The starting design is an antibody Fv set against a GRAM domain-containing protein from Macrococcus, possibly just one domain of it. Nothing here is measured; every structure and outcome is predicted.

Target: MDYTGQSIAANYIQGFEGVGGKLHFSEDGMEFRPHSINIQKPTPFIPYKEIKTISKRNTLGLVPNGILVTTINNDEHKFVVYKRQNIIAFLQQKQH

Starting design: VH: QVQLVQSGAELKKPGSSVKVSCKASGYTSTDFAFNWVKQAPGQGLEWIGRIDTEKGEAHYNQDFKDKATLTVDKSTNTAYMELSSLRSEDTAVYYCARQEGLFLLDWGQGTLVTVSS VL: DIQMTQSPSTLSASVGDRVTITCKASENIFFFLSWYQQKPGKAPKLLIYGASILQTGVPSRFSGSGSGTDFTLTISSLQPDDFATYYCGQTAGTPYTFGQGTKVEVK

This is the structural model for those sequences.
């Protein structure tokens, strides 16, 4: 499924906190937009060309449907989304 | 096998303070948080706060920010909760719980704090 | 704050019964819902985390379902060891909050 131009519900995981919001997919990358404006929390934008790895994250203490996106700079971005496999497949296609 | 062992029961007078300990053993990593939960007699569970073991950063339920102080000694994997200015409504069992990711996985046996004149 | 509403508050059941307990969150908590069992004088014991993931050592007669705001704990065939109070708890946002509890008692 092509998610370009769409936004999906997502939770962005930072340490022991989850931040609710939406993950928006543009032509060039994906952006997490929190529901509440939290000036102290970054709104990460991840260009597809900077994605190094995309993996499932089912380790003890994480919910189902976790994904880990690692960038070429070794930054890690952890998301919880519905329909995880569809999102992983879309991002894998965009890495090229 | 993960274990959380708390300090023993306390009998305190109003206006005093108490410090409860929670020692974690059986872990291979310090990447977890201690949480504290209050259960007053015959009541449900109320979250007090969390402390990150590695960073020592505490986050509090607003209802407890002037009551509880959380600290951690990561060299011994021991968390502490100090309750100040004790009143009769502070009488409860206090639990510590280990958080990994976003879930409370292991719970200590609880510490009864009784506040009476 | 996220309010967690459990129902029923008390449930009378017999050994062998199918028991269903529900928990409703006041806002979307995705899968950040856990179920705990507590017996008198004892600490809460984690049964299920992530709405549906069974903790190691918990009998398979326990199951959890749901996501978002509506969650269910099911005991497929109640055993004598299962008479206890059950709590749901959310860790999607601080303060972490719990349902009021469901006491499952012998009929």

Numbering runs sequentially along each chain. Binder residues carry VH or VL, and the rest are the target's. VH A33, R50, D52, Q99 and L102 surround the loop residue F16, whose backbone accepts hydrogen bonds from VH R50 and VL Y96. VL F30, F31 and F32 cover a patch including A9–N11, V80 and Y82. The best design so far is called the reference.

## Design 1

VH R50 contacts F16 and forms a salt bridge with E17, while VH G101 only grazes the target. Should VH R50Y and G101D go into affinity maturation?

Result: Yes; they are predicted to boost binding, and become part of the reference. VH Y50 lies against F16 and hydrogen-bonds to E17. VH D101 forms a salt bridge with R57 and meets T59 and L60. Either edit could explain the gain.

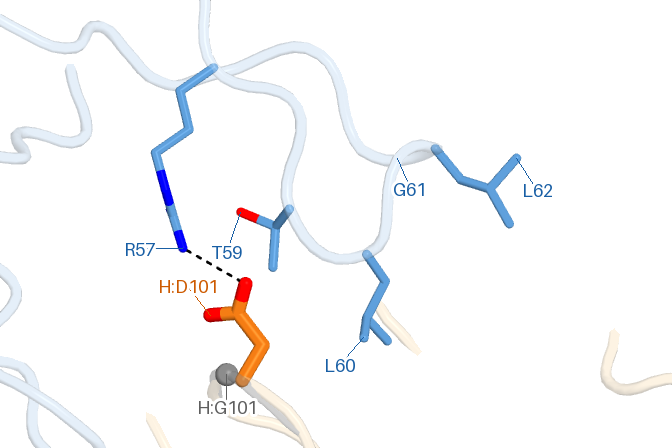
VH G101D near R57, T59 and L60, with the old side chain gray, the new one orange and target residues blue. Here and below, any dashes link polar atoms that lie close in one sampled model; the text goes by what most predictions agree on, which may be fewer bonds.

## Design 2

VL F31 rests against V63, N65 and Y82, and VL G50 skims V63. Do VL F31K and G50S improve predicted binding?

Result: No, they are roughly neutral, and the reference stands. VL K31 finds no stable partner and VL S50 adds little, suggesting that the lost ring is dispensable.

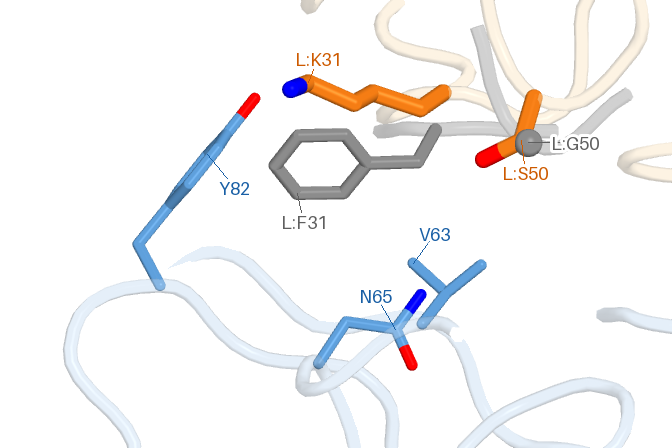
VL F31K and G50S beside V63, N65 and Y82.

## Design 3

VH D101 pairs with R57, and the framework residue VL Y49 covers L60 and L62. Are VH D101F and VL Y49N expected to enhance or reduce affinity?

Result: Expected to reduce it, so both are dropped. VH F101 reaches I13 and T59 but forfeits the salt bridge, and small, polar VL N49 largely uncovers the leucines. Both losses may matter.

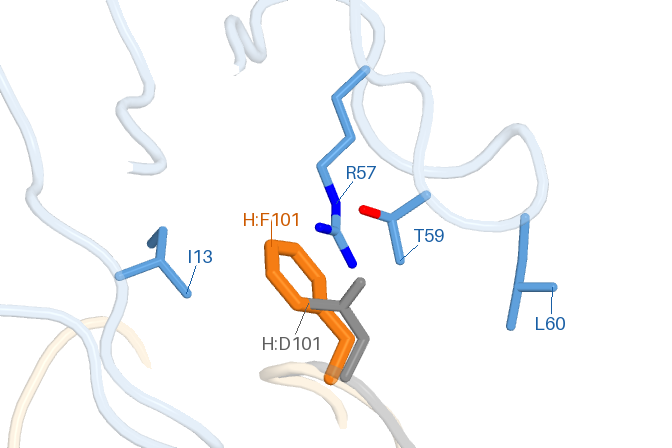
VH D101F among I13, R57, T59 and L60.

## Design 4

VH A33 sits against F16. Is VH A33L predicted to strengthen or weaken binding?

Result: Predicted to weaken it greatly, and the reference stays. The complex cannot be modelled reliably, but leucine plausibly takes up room that F16 needs.

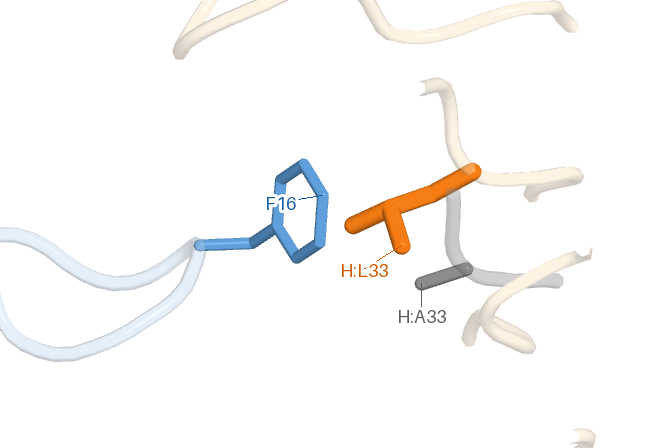
VH A33L next to F16.

## Design 5

VL T94 touches E17. Suppose VL T94N were introduced: what would happen to binding?

Result: It would likely improve, and the edit joins the reference. VL N94 keeps the contact and adds a hydrogen bond to E17, probably because its amide reaches the carboxylate better than threonine's short side chain.

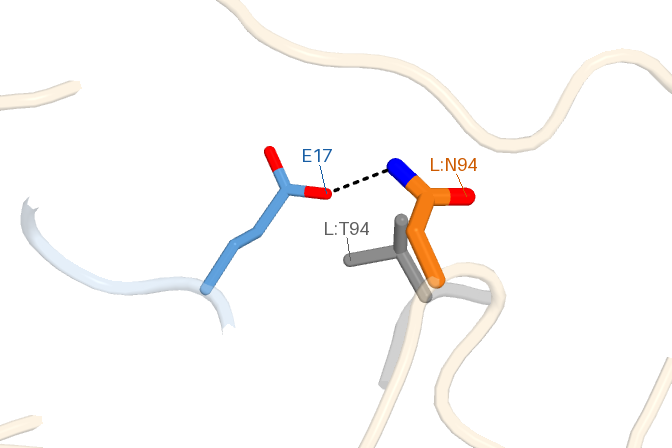
VL T94N next to E17.

## Design 6

VL F32 contacts N11 and V80, and VL Y96 hydrogen-bonds to the F16 backbone. Should VL F32Y and Y96L go into affinity maturation?

Result: No; they are predicted to undermine binding. VL Y32 keeps V80 but loses N11, and VL L96 has no hydroxyl to offer the backbone. This pair alone cannot apportion the cost.

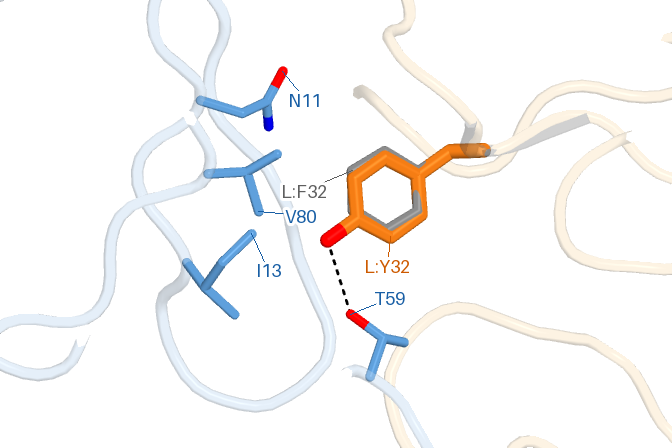
VL F32Y with N11, I13, T59 and V80.

## Design 7

VH Y50 engages F16 and E17, while VH Q99 touches F16 and hydrogen-bonds to its backbone. Do VH Y50R and Q99V improve predicted binding?

Result: No, they make it worse and are discarded. VH R50 bonds to the F16 backbone without recovering its original E17 salt bridge. VH V99 still touches F16, but its side chain cannot hydrogen-bond. Lost polar contacts are a likely cause.

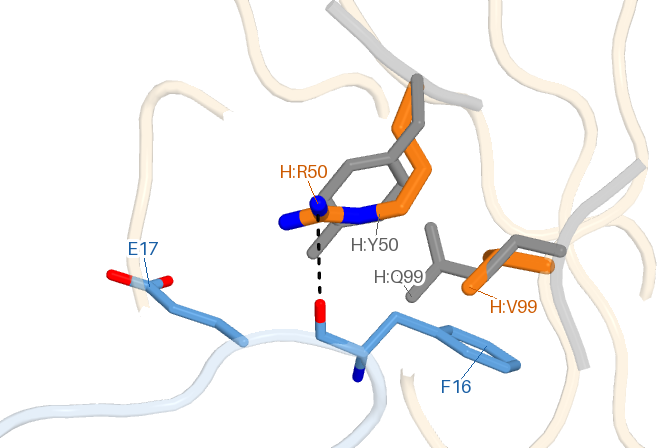
VH Y50R and Q99V around F16 and E17.

## Design 8

VH Y50 holds F16 and E17, and VL F30 spans A9–N11 and V80–Y82. Are VH Y50N and VL F30Y expected to enhance or reduce affinity?

Result: Expected to reduce it sharply, so neither is kept. No dependable binding arrangement emerges, leaving no contacts to explain why. Removing the ring beside F16 is one possibility.

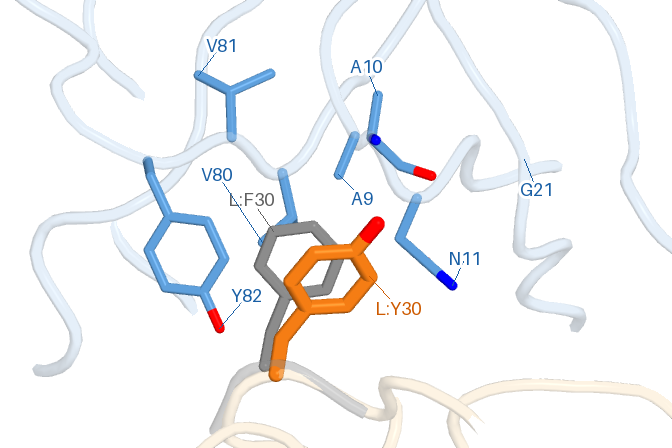
VL F30Y with A9–N11 and V80–Y82.

## Design 9

VL F32 lies against N11 and V80. Is VL F32Y alone predicted to strengthen or weaken binding?

Result: Predicted to weaken it, and the reference stands. The N11 contact again disappears while V80 remains. Perhaps the added hydroxyl does not fit and shifts the ring.

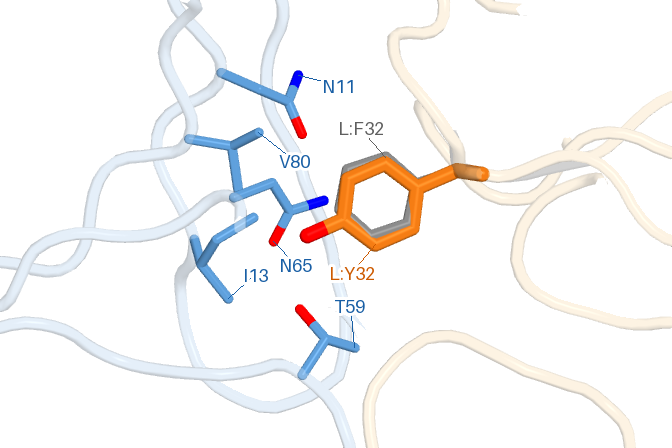
VL F32Y with N11, N65 and V80.

## Design 10

VL F31 now touches V63 and N65, beside VL F32 on N11 and V80. What would VL F31N and F32L do to binding?

Result: It would likely improve greatly, and both edits enter the reference. VL N31 hydrogen-bonds to N65, amide to amide, while VL L32 keeps N11 and releases V80. VH F103 and VL Y49 gain contact with V63. Smaller side chains may let the surfaces settle together, though neither edit is tested alone.

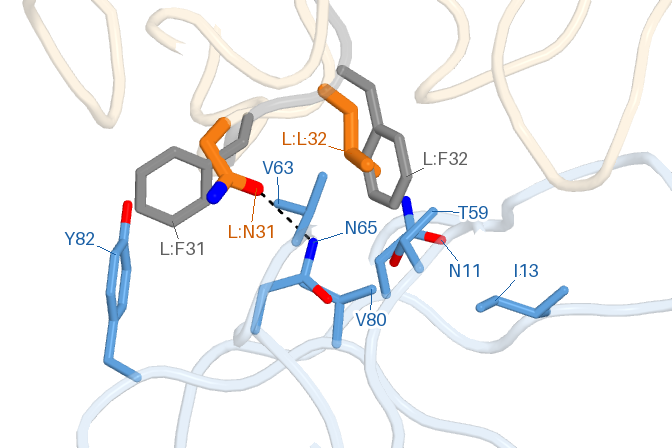
VL F31N and F32L near N11, V63, N65 and V80.

## Design 11

VH D31 only brushes F16. Should VH D31N go into affinity maturation?

Result: Optional; predicted binding seems unaffected, and the reference keeps aspartate. VH N31 makes firmer contact with F16, apparently too peripheral to matter.

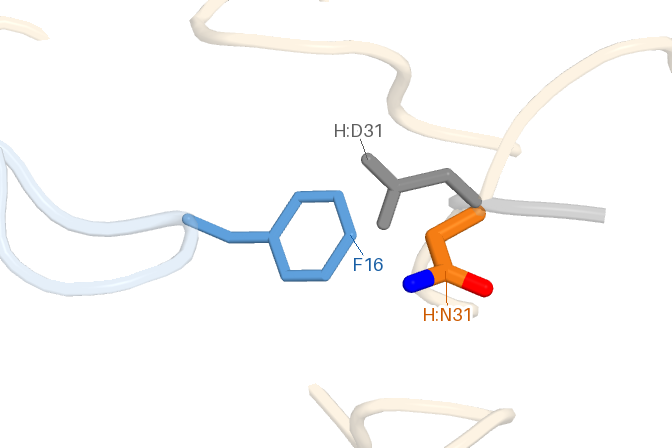
VH D31N beside F16.

## Design 12

VH Q99 contacts F16 and bonds to its backbone. Does VH Q99Y improve predicted binding?

Result: No, it makes it worse and is dropped. VH Y99 still touches F16 but, like valine, loses the hydrogen bond. Neighbouring contacts with E17, L62 and V63 also slip. Glutamine's amide seems to supply what contact alone cannot.

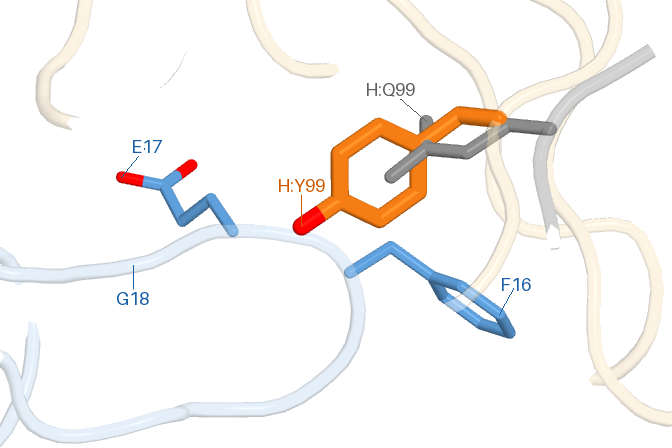
VH Q99Y near F16, E17 and G18.

## Design 13

VH Y50 engages F16 and E17, and VH L102 touches I13 and E17. Are VH Y50V and L102Y expected to enhance or reduce affinity?

Result: Expected to reduce it strongly, so the reference stays. VH Y102 hydrogen-bonds to N11 and reaches I13, T59 and V80, but VH V50 hardly meets F16 and loses E17. That loss may outweigh the new contacts, or the larger VH Y102 may itself disturb the fit.

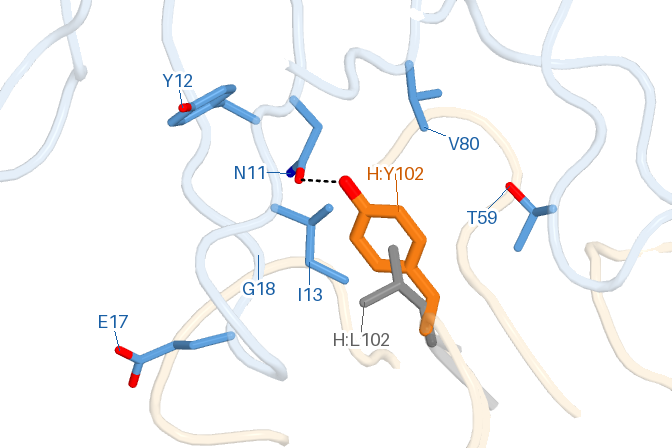
VH L102Y among N11, I13, T59 and V80.

## Design 14

VH E100 skims L60, and VL F30 covers A9–N11 and V80–Y82. Are VH E100M and VL F30Y predicted to strengthen or weaken binding?

Result: Predicted to weaken it, and neither is kept. VH M100 remains marginal. VL Y30 gains a hydrogen bond to the A10 backbone but loses V81, while VL L32 loses N11. The new bond may come at the cost of a snug fit.

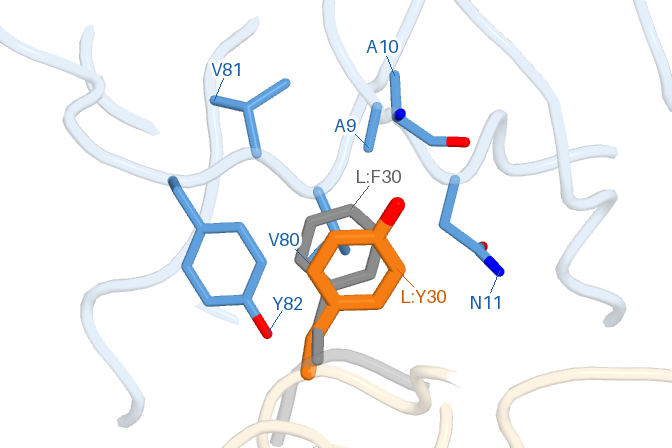
VL F30Y against A9–N11 and V80–Y82.

## Design 15

VH Y50 holds F16 and E17, and the VL A92 backbone hydrogen-bonds to N11. What would VH Y50T and VL A92D do to binding?

Result: It would probably weaken greatly, so both are dropped. VL D92 adds a side-chain bond to N11. VH T50 scarcely reaches F16, however, and E17 loses contact with VH positions 50 and 102 and VL N94. Shortening VH position 50 is again the suspect, though never isolated.

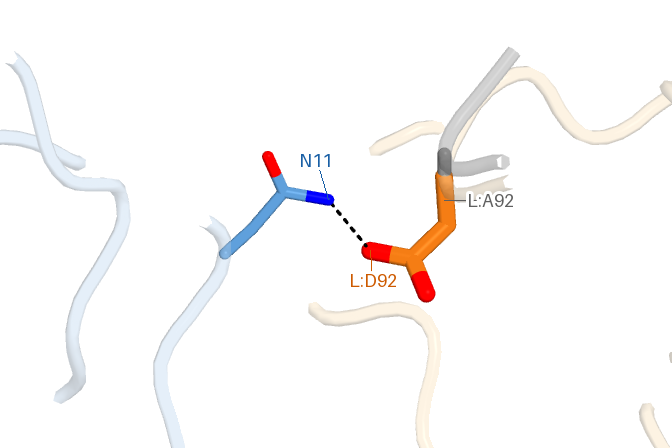
VL A92D beside N11.

## Design 16

VL T91 has no lasting target contact, and VL A92 bonds to N11 through its backbone. Should VL T91N and A92P go into affinity maturation?

Result: No; they are predicted to undermine binding. VL N91 merely grazes F16 and E17. VL P92 loses the N11 bond, perhaps because proline constrains the loop and lacks a backbone NH, and VL N94 loses E17.

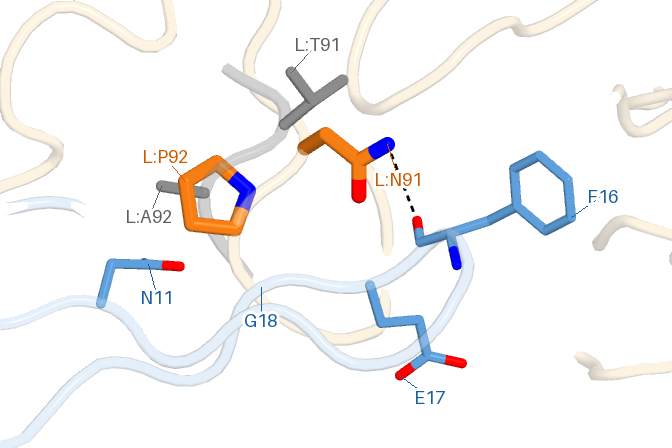
VL T91N and A92P near N11, F16, E17 and G18.

## What the target wants

The best overall is design 10, carrying VH R50Y and G101D with VL F31N, F32L and T94N. It is predicted to bind far better than the start, with a confidently modelled interface.

Final design: VH: QVQLVQSGAELKKPGSSVKVSCKASGYTSTDFAFNWVKQAPGQGLEWIGYIDTEKGEAHYNQDFKDKATLTVDKSTNTAYMELSSLRSEDTAVYYCARQEDLFLLDWGQGTLVTVSS VL: DIQMTQSPSTLSASVGDRVTITCKASENIFNLLSWYQQKPGKAPKLLIYGASILQTGVPSRFSGSGSGTDFTLTISSLQPDDFATYYCGQTAGNPYTFGQGTKVEVK

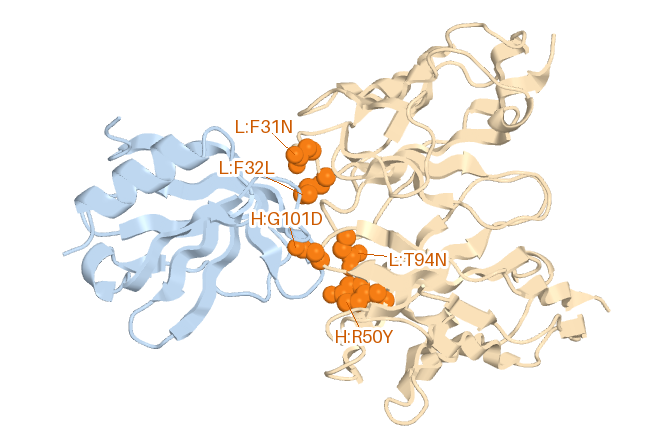
The final complex, with the target pale blue, the binder pale orange and side chains that differ from the start as orange spheres.

Around F16 and E17, the predictions favor small VH A33, aromatic VH Y50, and hydrogen-bonding side chains at VH Q99, VL N94 and VL Y96. Along R57–V63, they favor acidic VH D101 for the arginine, with VH F103 and VL Y49 covering the hydrophobic loop. Across N11, N65 and V80–Y82, they favor VL F30, the compact VL N31 and L32 pair, and the backbone bond from VL A92.

They disfavor leucine at VH 33 and tyrosine at VH 99 or VL 32. On the evidence of paired edits only, they also argue against short side chains at VH 50, tyrosine at VL 30 and proline at VL 92. An added hydrogen bond appears to help only when the surrounding fit survives.